Side-chain swaps in a nanobody against a Burkholderiaceae nucleotidyl transferase domain protein

The binder covers a largely nonpolar helix and a neighboring strand on its target, a polymerase nucleotidyl transferase domain-containing protein from Burkholderiaceae. All structures and effects on binding described here are computed, and none has been tested experimentally.

Target sequence: MRPSEALARHRVEVLRILDAAGVQSVRVFGSVARGEDTEESDLDLWIDAPPGFTLLDLGRLIADLKELLGVPVDIGTGFRTQRIADDVARDAKPLRVWLASMADGEGNAT

Starting nanobody (VHH): QVQLVESGGGLVQAGGSLRLSCAASGSLGGDYLMGWYRQAPGKERELVAAISSIGTITYYADSVKGRFTISRDNAKNTVYLQMNSLKPEDTAVYYCAAFLFSTLRQYWGQGTQVTVSS

This is the structural model for those sequences.
Amino acid sequence: MRPSEALARHRVEVLRILDAAGVQSVRVFGSVARGEDTEESDLDLWIDAPPGFTLLDLGRLIADLKELLGVPVDIGTGFRTQRIADDVARDAKPLRVWLASMADGEGNAT
Amino acid sequence: QVQLVESGGGLVQAGGSLRLSCAASGSLGGDYLMGWYRQAPGKERELVAAISSIGTITYYADSVKGRFTISRDNAKNTVYLQMNSLKPEDTAVYYCAAFLFSTLRQYWGQGTQVTVSS
Repeated sequence: MRPSEALARHRVEVLRILDAAGVQSVRVFGSVARGEDTEESDLDLWIDAPPGFTLLDLGRLIADLKELLGVPVDIGTGFRTQRIADDVARDAKPLRVWLASMADGEGNAT
Repeated sequence: QVQLVESGGGLVQAGGSLRLSCAASGSLGGDYLMGWYRQAPGKERELVAAISSIGTITYYADSVKGRFTISRDNAKNTVYLQMNSLKPEDTAVYYCAAFLFSTLRQYWGQGTQVTVSS
């Protein structure tokens, strides 16, 4: 199953998991955001981490999403390089906006 | 059973650089996250940077972004923290940590002292 299909199927539970982790600014980017994902793609998310976010918090969030969605999940926050920040700025869409576009059956939002 | 061995700490002048290493050994059981915390005197321990075992997930605290880079060696289960443009406020004990998806637990290294003189 493609990450986009899994994300849309499980939207309610995904949002609940993210809310429970205290992460409210969540964006999808990469192949899912571009409408180019395949069954071999990862789900790429970018978050604004809450104060005091730990490695345990990050690991549990990734594990919970991977178990729910059945696909690999990548989560980024902050910058590693300016190049990564530019890629996220170019592609990223707020998750709730992306999910709304999928519910209409209109295909990929741009 | 996971062991984490840090190296590379020391004393450096402000504006200088250090590179920390952390080698993970033992039964990792698949994918994992590794990262670096730091604890300055009188402050709470804070997560500084993290990376996944496959190298696609990264995290940086705002206080270090643009100055610190985390990376990994695919063959050695080792992560590196390249610390550039060091400031006196970066002075802390730096701890390597790992989160194993197989156990859902976090594991700690012994810590290494980084001291940045003004």

Residues are numbered sequentially along each chain, without an antibody numbering scheme. Initially, the binder's CDR1, CDR3 and framework meet the target helix from Leu55 to Ala63, while CDR2 lies along the target's Asp74 to Thr77. Each round makes one swap in the template, meaning the best design so far.

Round 1. The predicted consequence of Phe101Met is weakened binding. In the template, this CDR3 ring rests against target Gly59, Ile62 and Ala63, whereas the variant cannot be placed reliably. The small glycine and alanine leave a flat patch of helix, which a rigid ring probably covers better than a flexible chain does.

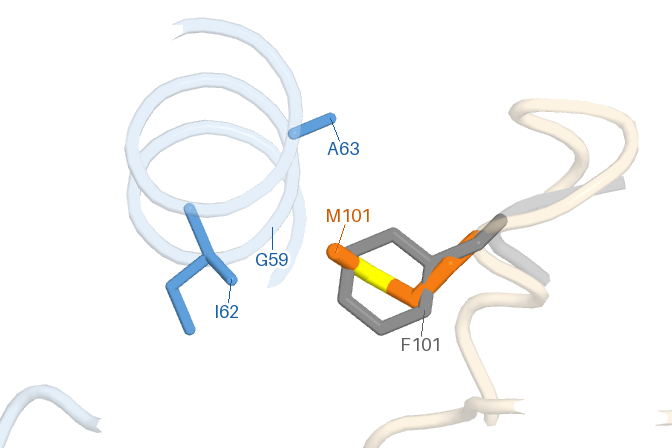
Phe101Met beside target Gly59, Ile62 and Ala63, with the old side chain gray, the new one orange and target residues blue. In every panel, a dashed line is a polar contact in that particular model; the description keeps to bonds found in a majority of the models.

Round 2. Calculations indicate that Ala50Lys strongly disfavors complex formation. The CDR2 alanine only grazes target Leu55 and Leu58, and no dependable complex emerges with lysine. A long, charged side chain likely finds neither room nor a polar partner beside these leucines.

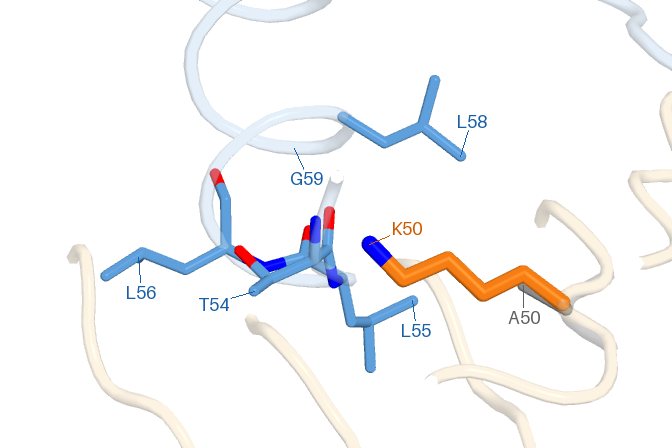
Ala50Lys, overlaid on the template's pose, with target Thr54, Leu55, Leu56, Leu58 and Gly59.

Round 3. The Gly35Leu variant's modeled grip on the target is much looser than before. Gly35 of CDR1 makes slight contact with target Leu55, and the variant's position is uncertain. Having no side chain, glycine may supply the space that Leu55 occupies.

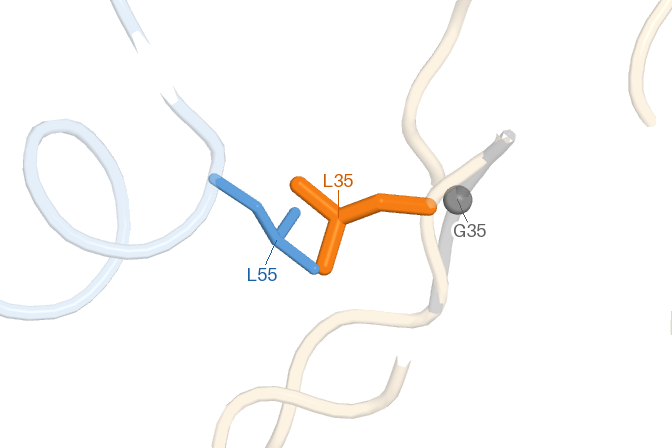
Gly35Leu, overlaid on the template's pose, with target Leu55.

Round 4. Set against the template, Leu33Gly is predicted to be a far weaker binder. Leu33 of CDR1 nestles against target Leu55, Leu58 and Ile62, and without it no binding mode is well supported. Removing the side chain presumably leaves a cavity in this hydrophobic cluster.

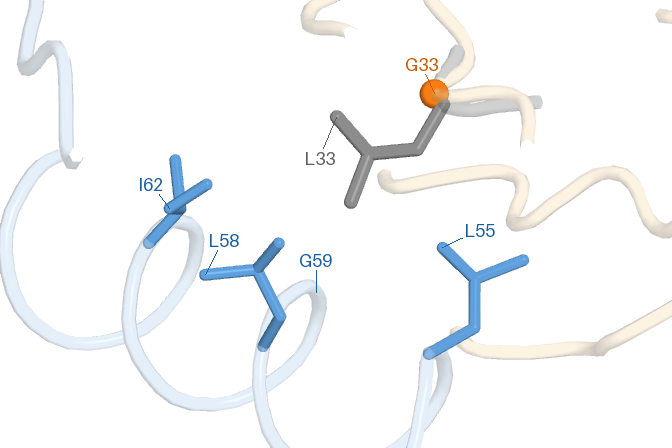
Leu33Gly, overlaid on the template's pose, with target Leu55, Leu58, Gly59 and Ile62.

Round 5. The computed consequence of Thr58Val is strengthened binding. This CDR2 position keeps its main-chain hydrogen bond with target Thr77 and adds contact with target Leu58, although binder Ile57 leaves target Asp74 and Ile75. Valine resembles threonine with a methyl in place of the hydroxyl, which may suit the nearby leucine. Thr58Val enters the template.

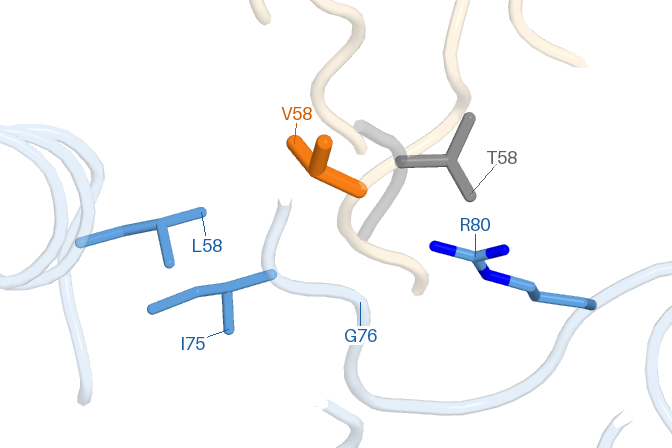
Thr58Val with target Leu58, Ile75, Gly76 and Arg80.

Round 6. Calculations indicate that Phe101Leu heavily disfavors association with the target. The ring's contacts with target Gly59, Ile62 and Ala63 give way to an unreliable placement. Since leucine, like methionine, is nonpolar, hydrophobicity alone seems insufficient here.

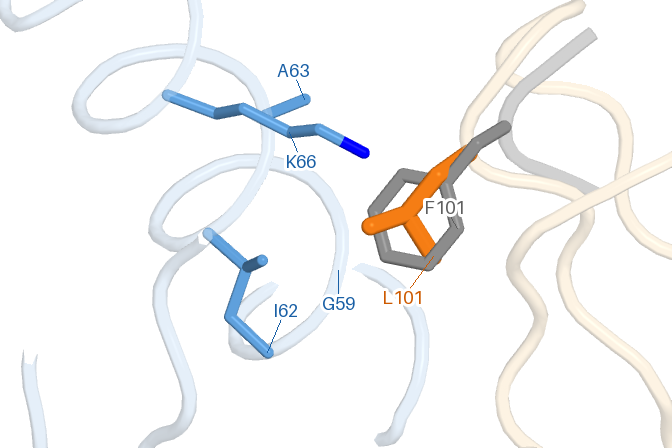
Phe101Leu with target Gly59, Ile62, Ala63 and Lys66.

Round 7. The Leu33Asp variant's predicted hold is far looser than the template's. No trustworthy arrangement remains. Aspartate is not far from leucine in size, but burying its charge among target Leu55, Leu58 and Ile62 would be costly.

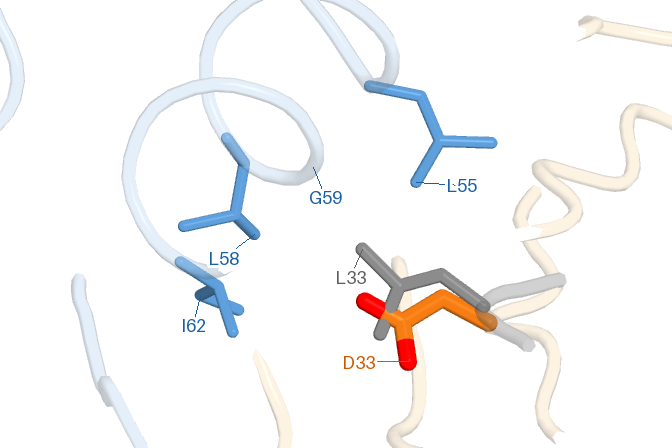
Leu33Asp, overlaid on the template's pose, with target Leu55, Leu58, Gly59 and Ile62.

Round 8. Compared with the template, Gln106Asp is expected to be a roughly equivalent binder. The CDR3 glutamine lies against target Leu55 and Leu56 and hydrogen-bonds to the Leu56 backbone, whereas the shorter aspartate merely brushes Leu56. Elsewhere, binder Thr56 gains contact with target Asp74. Either the glutamine contributes little or that gain offsets its loss. The template keeps Gln106.

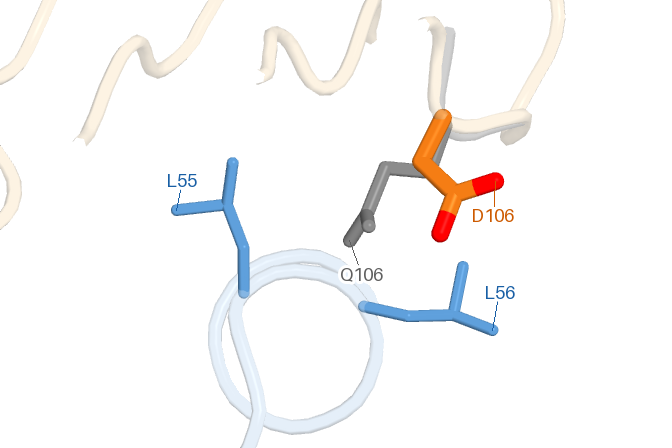
Gln106Asp with target Leu55 and Leu56.

Round 9. The modeled consequence of Leu33Tyr is greatly weakened binding. The variant has no well-defined position on the target. The space that leucine fills among target Leu55, Leu58 and Ile62 probably cannot accept a larger ring with a polar tip.

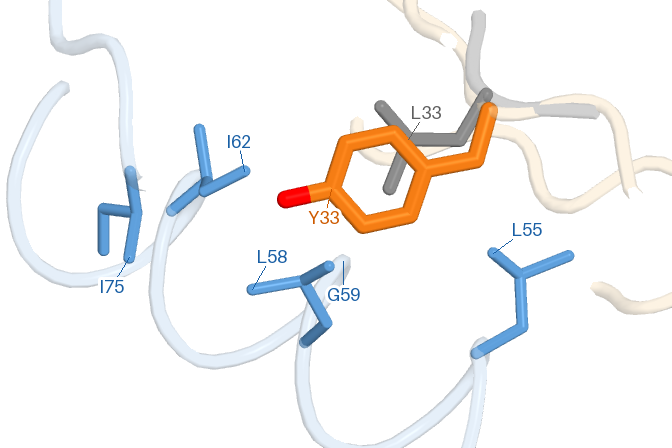
Leu33Tyr, overlaid on the template's pose, with target Leu55, Leu58, Gly59, Ile62 and Ile75.

Round 10. By calculation, Gly35Phe strongly disfavors the complex. Glycine's light contact with target Leu55 is replaced by an uncertain binding mode, as in round 3. Both substitutes are hydrophobic, so the likely obstacle is bulk.

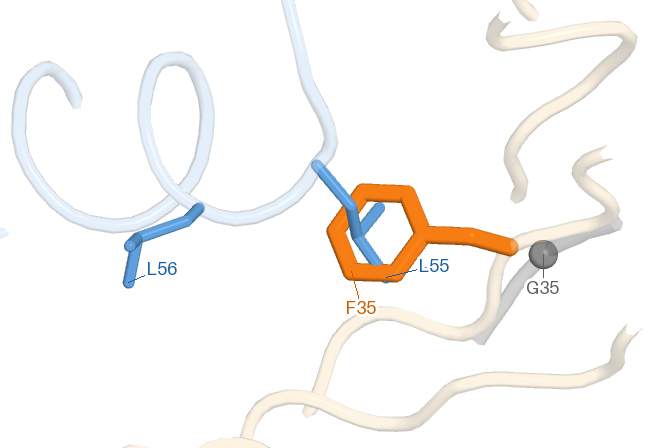
Gly35Phe, overlaid on the template's pose, with target Leu55 and Leu56.

Round 11. The Ile57Met variant's computed grip is much tighter than before. In the template, this CDR2 isoleucine offers only a backbone hydrogen bond to target Arg80. Methionine instead settles against target Phe29, Trp46, Asp74, Ile75, Gly76 and Phe79, suggesting that its unbranched, flexible chain enters an aromatic-lined pocket that isoleucine does not.

Nearby, binder Thr56 gains a backbone hydrogen bond to target Asp74, and binder Val58 trades its contact with target Leu58 for packing and main-chain pairing with Gly78. Binder Lys65 loses contact with target Phe79. Ile57Met is carried forward.

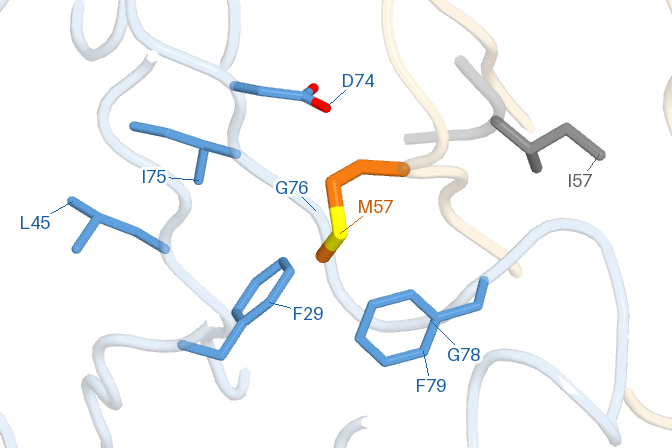
Ile57Met with target Phe29, Leu45, Asp74, Ile75, Gly76, Gly78 and Phe79.

Round 12. Set against the template, Met57Tyr is predicted to bind far more weakly. Tyrosine still touches target Phe29, Asp74 and Phe79, and adds contact with Asp44 and a backbone hydrogen bond to Asp74, but it gives up Trp46, Ile75 and Gly76. Binder Val58 also loses contact with target Arg80. The rigid ring apparently cannot follow methionine's path into the pocket.

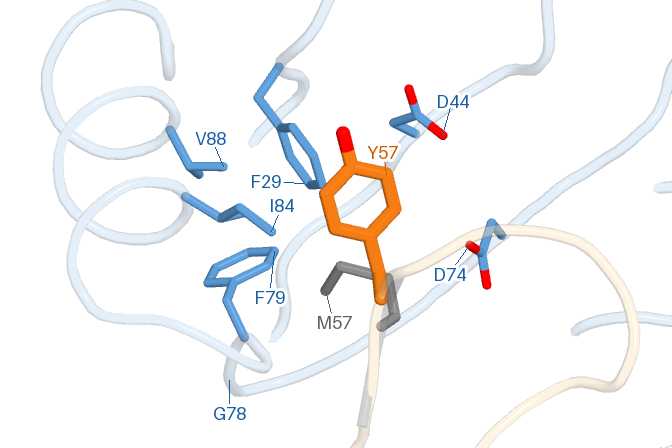
Met57Tyr with target Phe29, Asp44, Asp74, Gly78, Phe79, Ile84 and Val88.

Round 13. The expected consequence of Val58Gln is essentially preserved binding. Both residues pair through the main chain with target Thr77 and Gly78 and touch Arg80. Glutamine gives up packing against Gly78 and Phe79 but adds hydrogen bonds to Thr77 and the Arg80 backbone. In this template, the backbone pairing may matter more than side-chain polarity. Val58 stays.

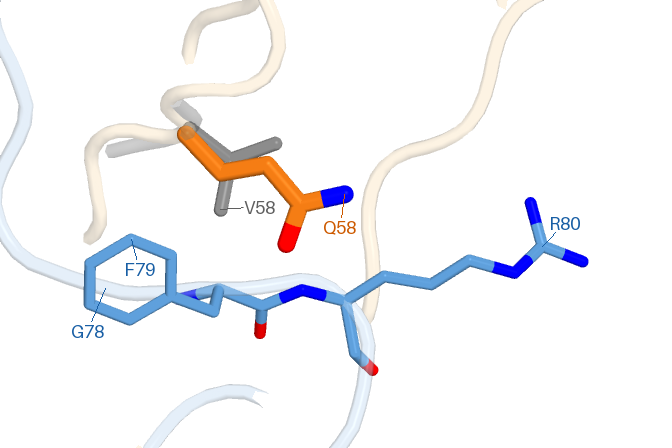
Val58Gln with target Gly78, Phe79 and Arg80.

Round 14. Calculations indicate that Phe101Thr disfavors complex formation. Where the ring spans target Gly59, Ile62 and Ala63, threonine only skims Gly59. Binder Gln106 also loses its contact with target Leu55 and its hydrogen bond to Leu56. The small side chain seems to leave this part of the helix uncovered.

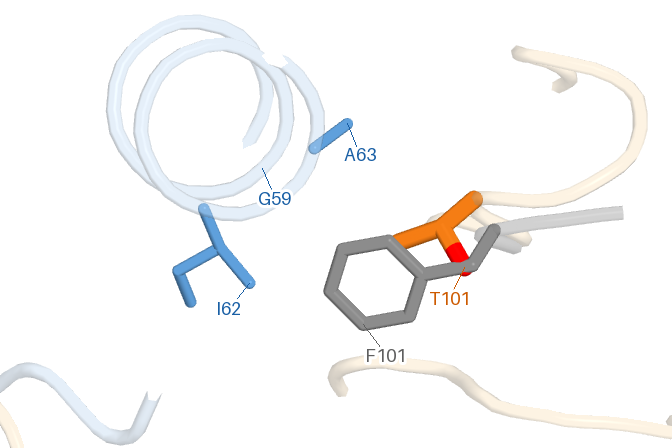
Phe101Thr with target Gly59, Ile62 and Ala63.

Round 15. The Leu33Phe variant's modeled hold is much looser than the template's. Leucine's fit against target Leu55, Leu58 and Ile62 again yields to a poorly determined complex. Phenylalanine has no hydroxyl, which suggests that the ring's size or shape is obstacle enough.

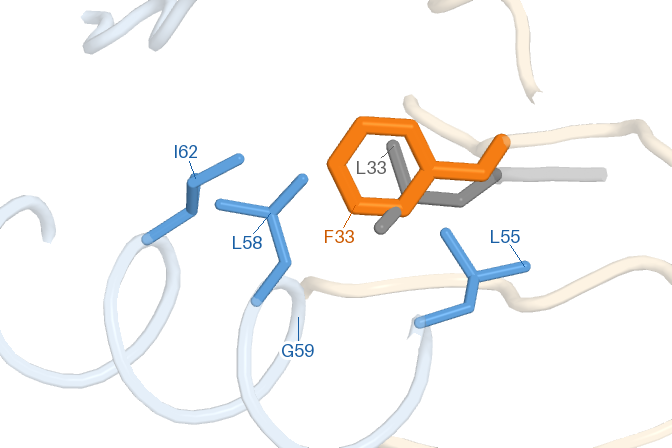
Leu33Phe with target Leu55, Leu58, Gly59 and Ile62.

Round 16. Relative to the present template, which now contains Met57, Leu33Tyr is computed to be a far weaker binder. As in round 9, it cannot be positioned with confidence. Better packing in CDR2 evidently does not make up for disturbing the contact with target Leu55, Leu58 and Ile62.

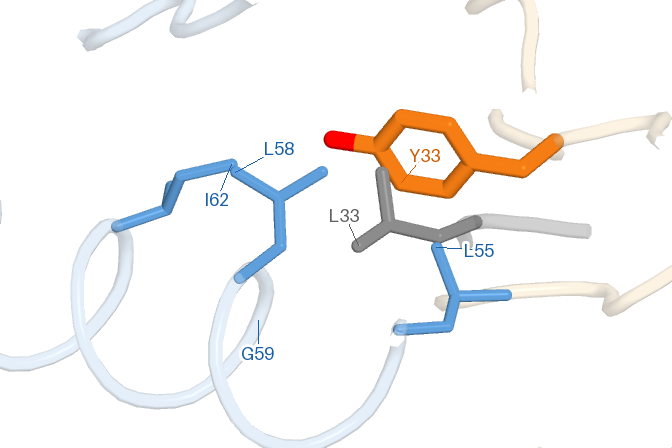
Leu33Tyr with target Leu55, Leu58, Gly59 and Ile62.

Round 17. The predicted consequence of Phe101Tyr is largely unchanged binding. Tyrosine covers target Gly59, Ile62 and Ala63 just as phenylalanine does. Taken with the methionine, leucine and threonine variants, this points to the aromatic ring as the useful feature. The template retains Phe101.

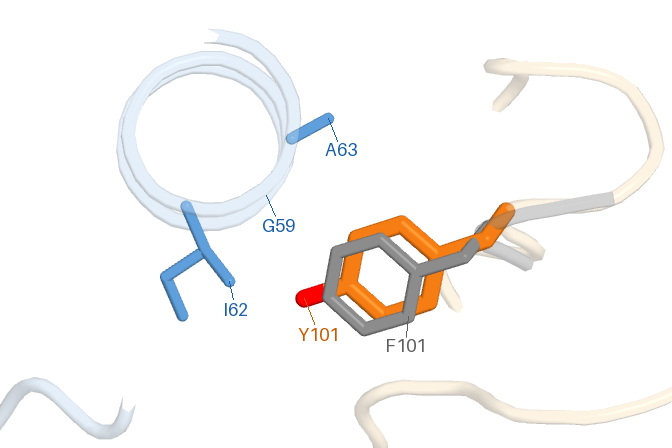
Phe101Tyr with target Gly59, Ile62 and Ala63.

Round 18. Calculations indicate that Ser52Arg strongly favors complex formation. The CDR2 serine scarcely reaches target Asp74, whereas arginine lies against it and forms a salt bridge. Arg52 also hydrogen-bonds to the backbone of target Val73 and, through its own backbone, to Arg80. Its length and positive charge plausibly complement this acidic spot on the strand.

Binder Ile54 gains a backbone hydrogen bond to target Arg80, and Met57 adds contact with target Leu45, while binder Thr56 loses its hydrogen bond to Asp74. Ser52Arg joins the template.

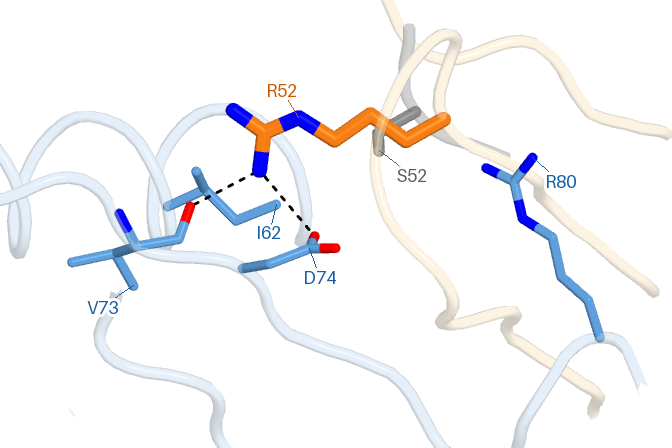
Ser52Arg with target Ile62, Val73, Asp74 and Arg80.

Round 19. The Leu104Ser variant's predicted grip is about as tight as before. In this template the CDR3 leucine only brushes target Leu56 and Ala63, and serine keeps the faint contact with Leu56. The position appears peripheral, and the swap is not adopted.

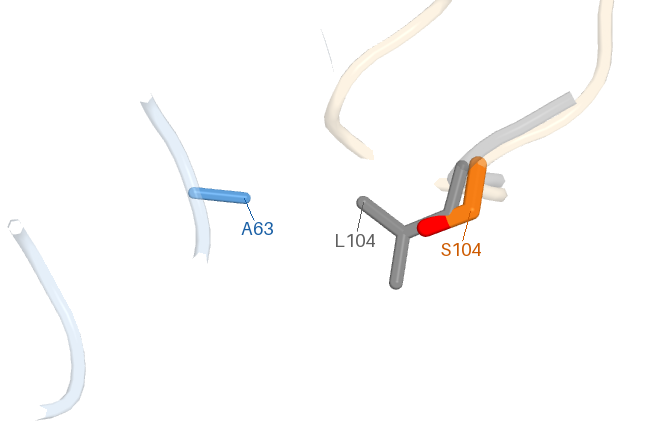
Leu104Ser with target Ala63.

The best design overall carries Thr58Val, Ile57Met and Ser52Arg, all in CDR2. It is predicted to bind far better than the starting nanobody, and its interface is modeled with confidence.

Final nanobody: QVQLVESGGGLVQAGGSLRLSCAASGSLGGDYLMGWYRQAPGKERELVAAIRSIGTMVYYADSVKGRFTISRDNAKNTVYLQMNSLKPEDTAVYYCAAFLFSTLRQYWGQGTQVTVSS

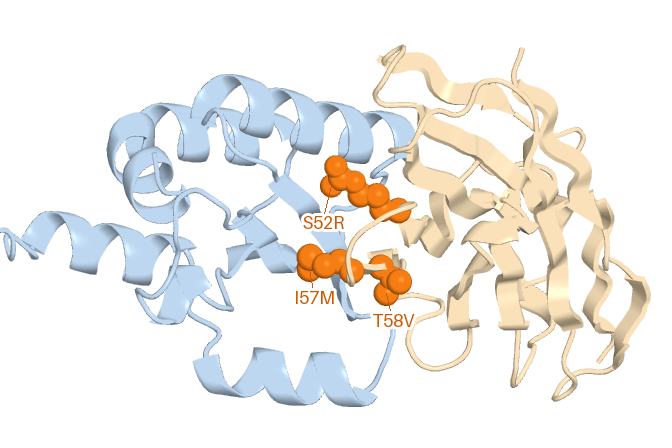
The whole final complex, with the target pale blue, the binder pale orange and the side chains that differ from the start as orange spheres.

Against the target helix, the predictions favor a close nonpolar fit. Binder position 33 suits leucine, and an aromatic ring at 101 covers target Gly59, Ile62 and Ala63. Glycine at 35 and alanine at 50 appear to leave room for target Leu55, which also contacts binder Tyr37, Leu47 and Phe99, although these last residues were never varied. Binder positions 104 and 106 tolerate the smaller polar residues tried.

Along the strand, the predictions favor arginine at binder position 52 to pair with target Asp74, and flexible, nonpolar methionine at 57 to fill the pocket by target Phe29, Trp46 and Phe79. Position 58 supplies backbone pairing with target Thr77 and Gly78 and accepts valine or glutamine. The models argue against bulk at 35, lysine at 50, glycine, aspartate or an aromatic ring at 33, tyrosine at 57, and removal of the ring at 101.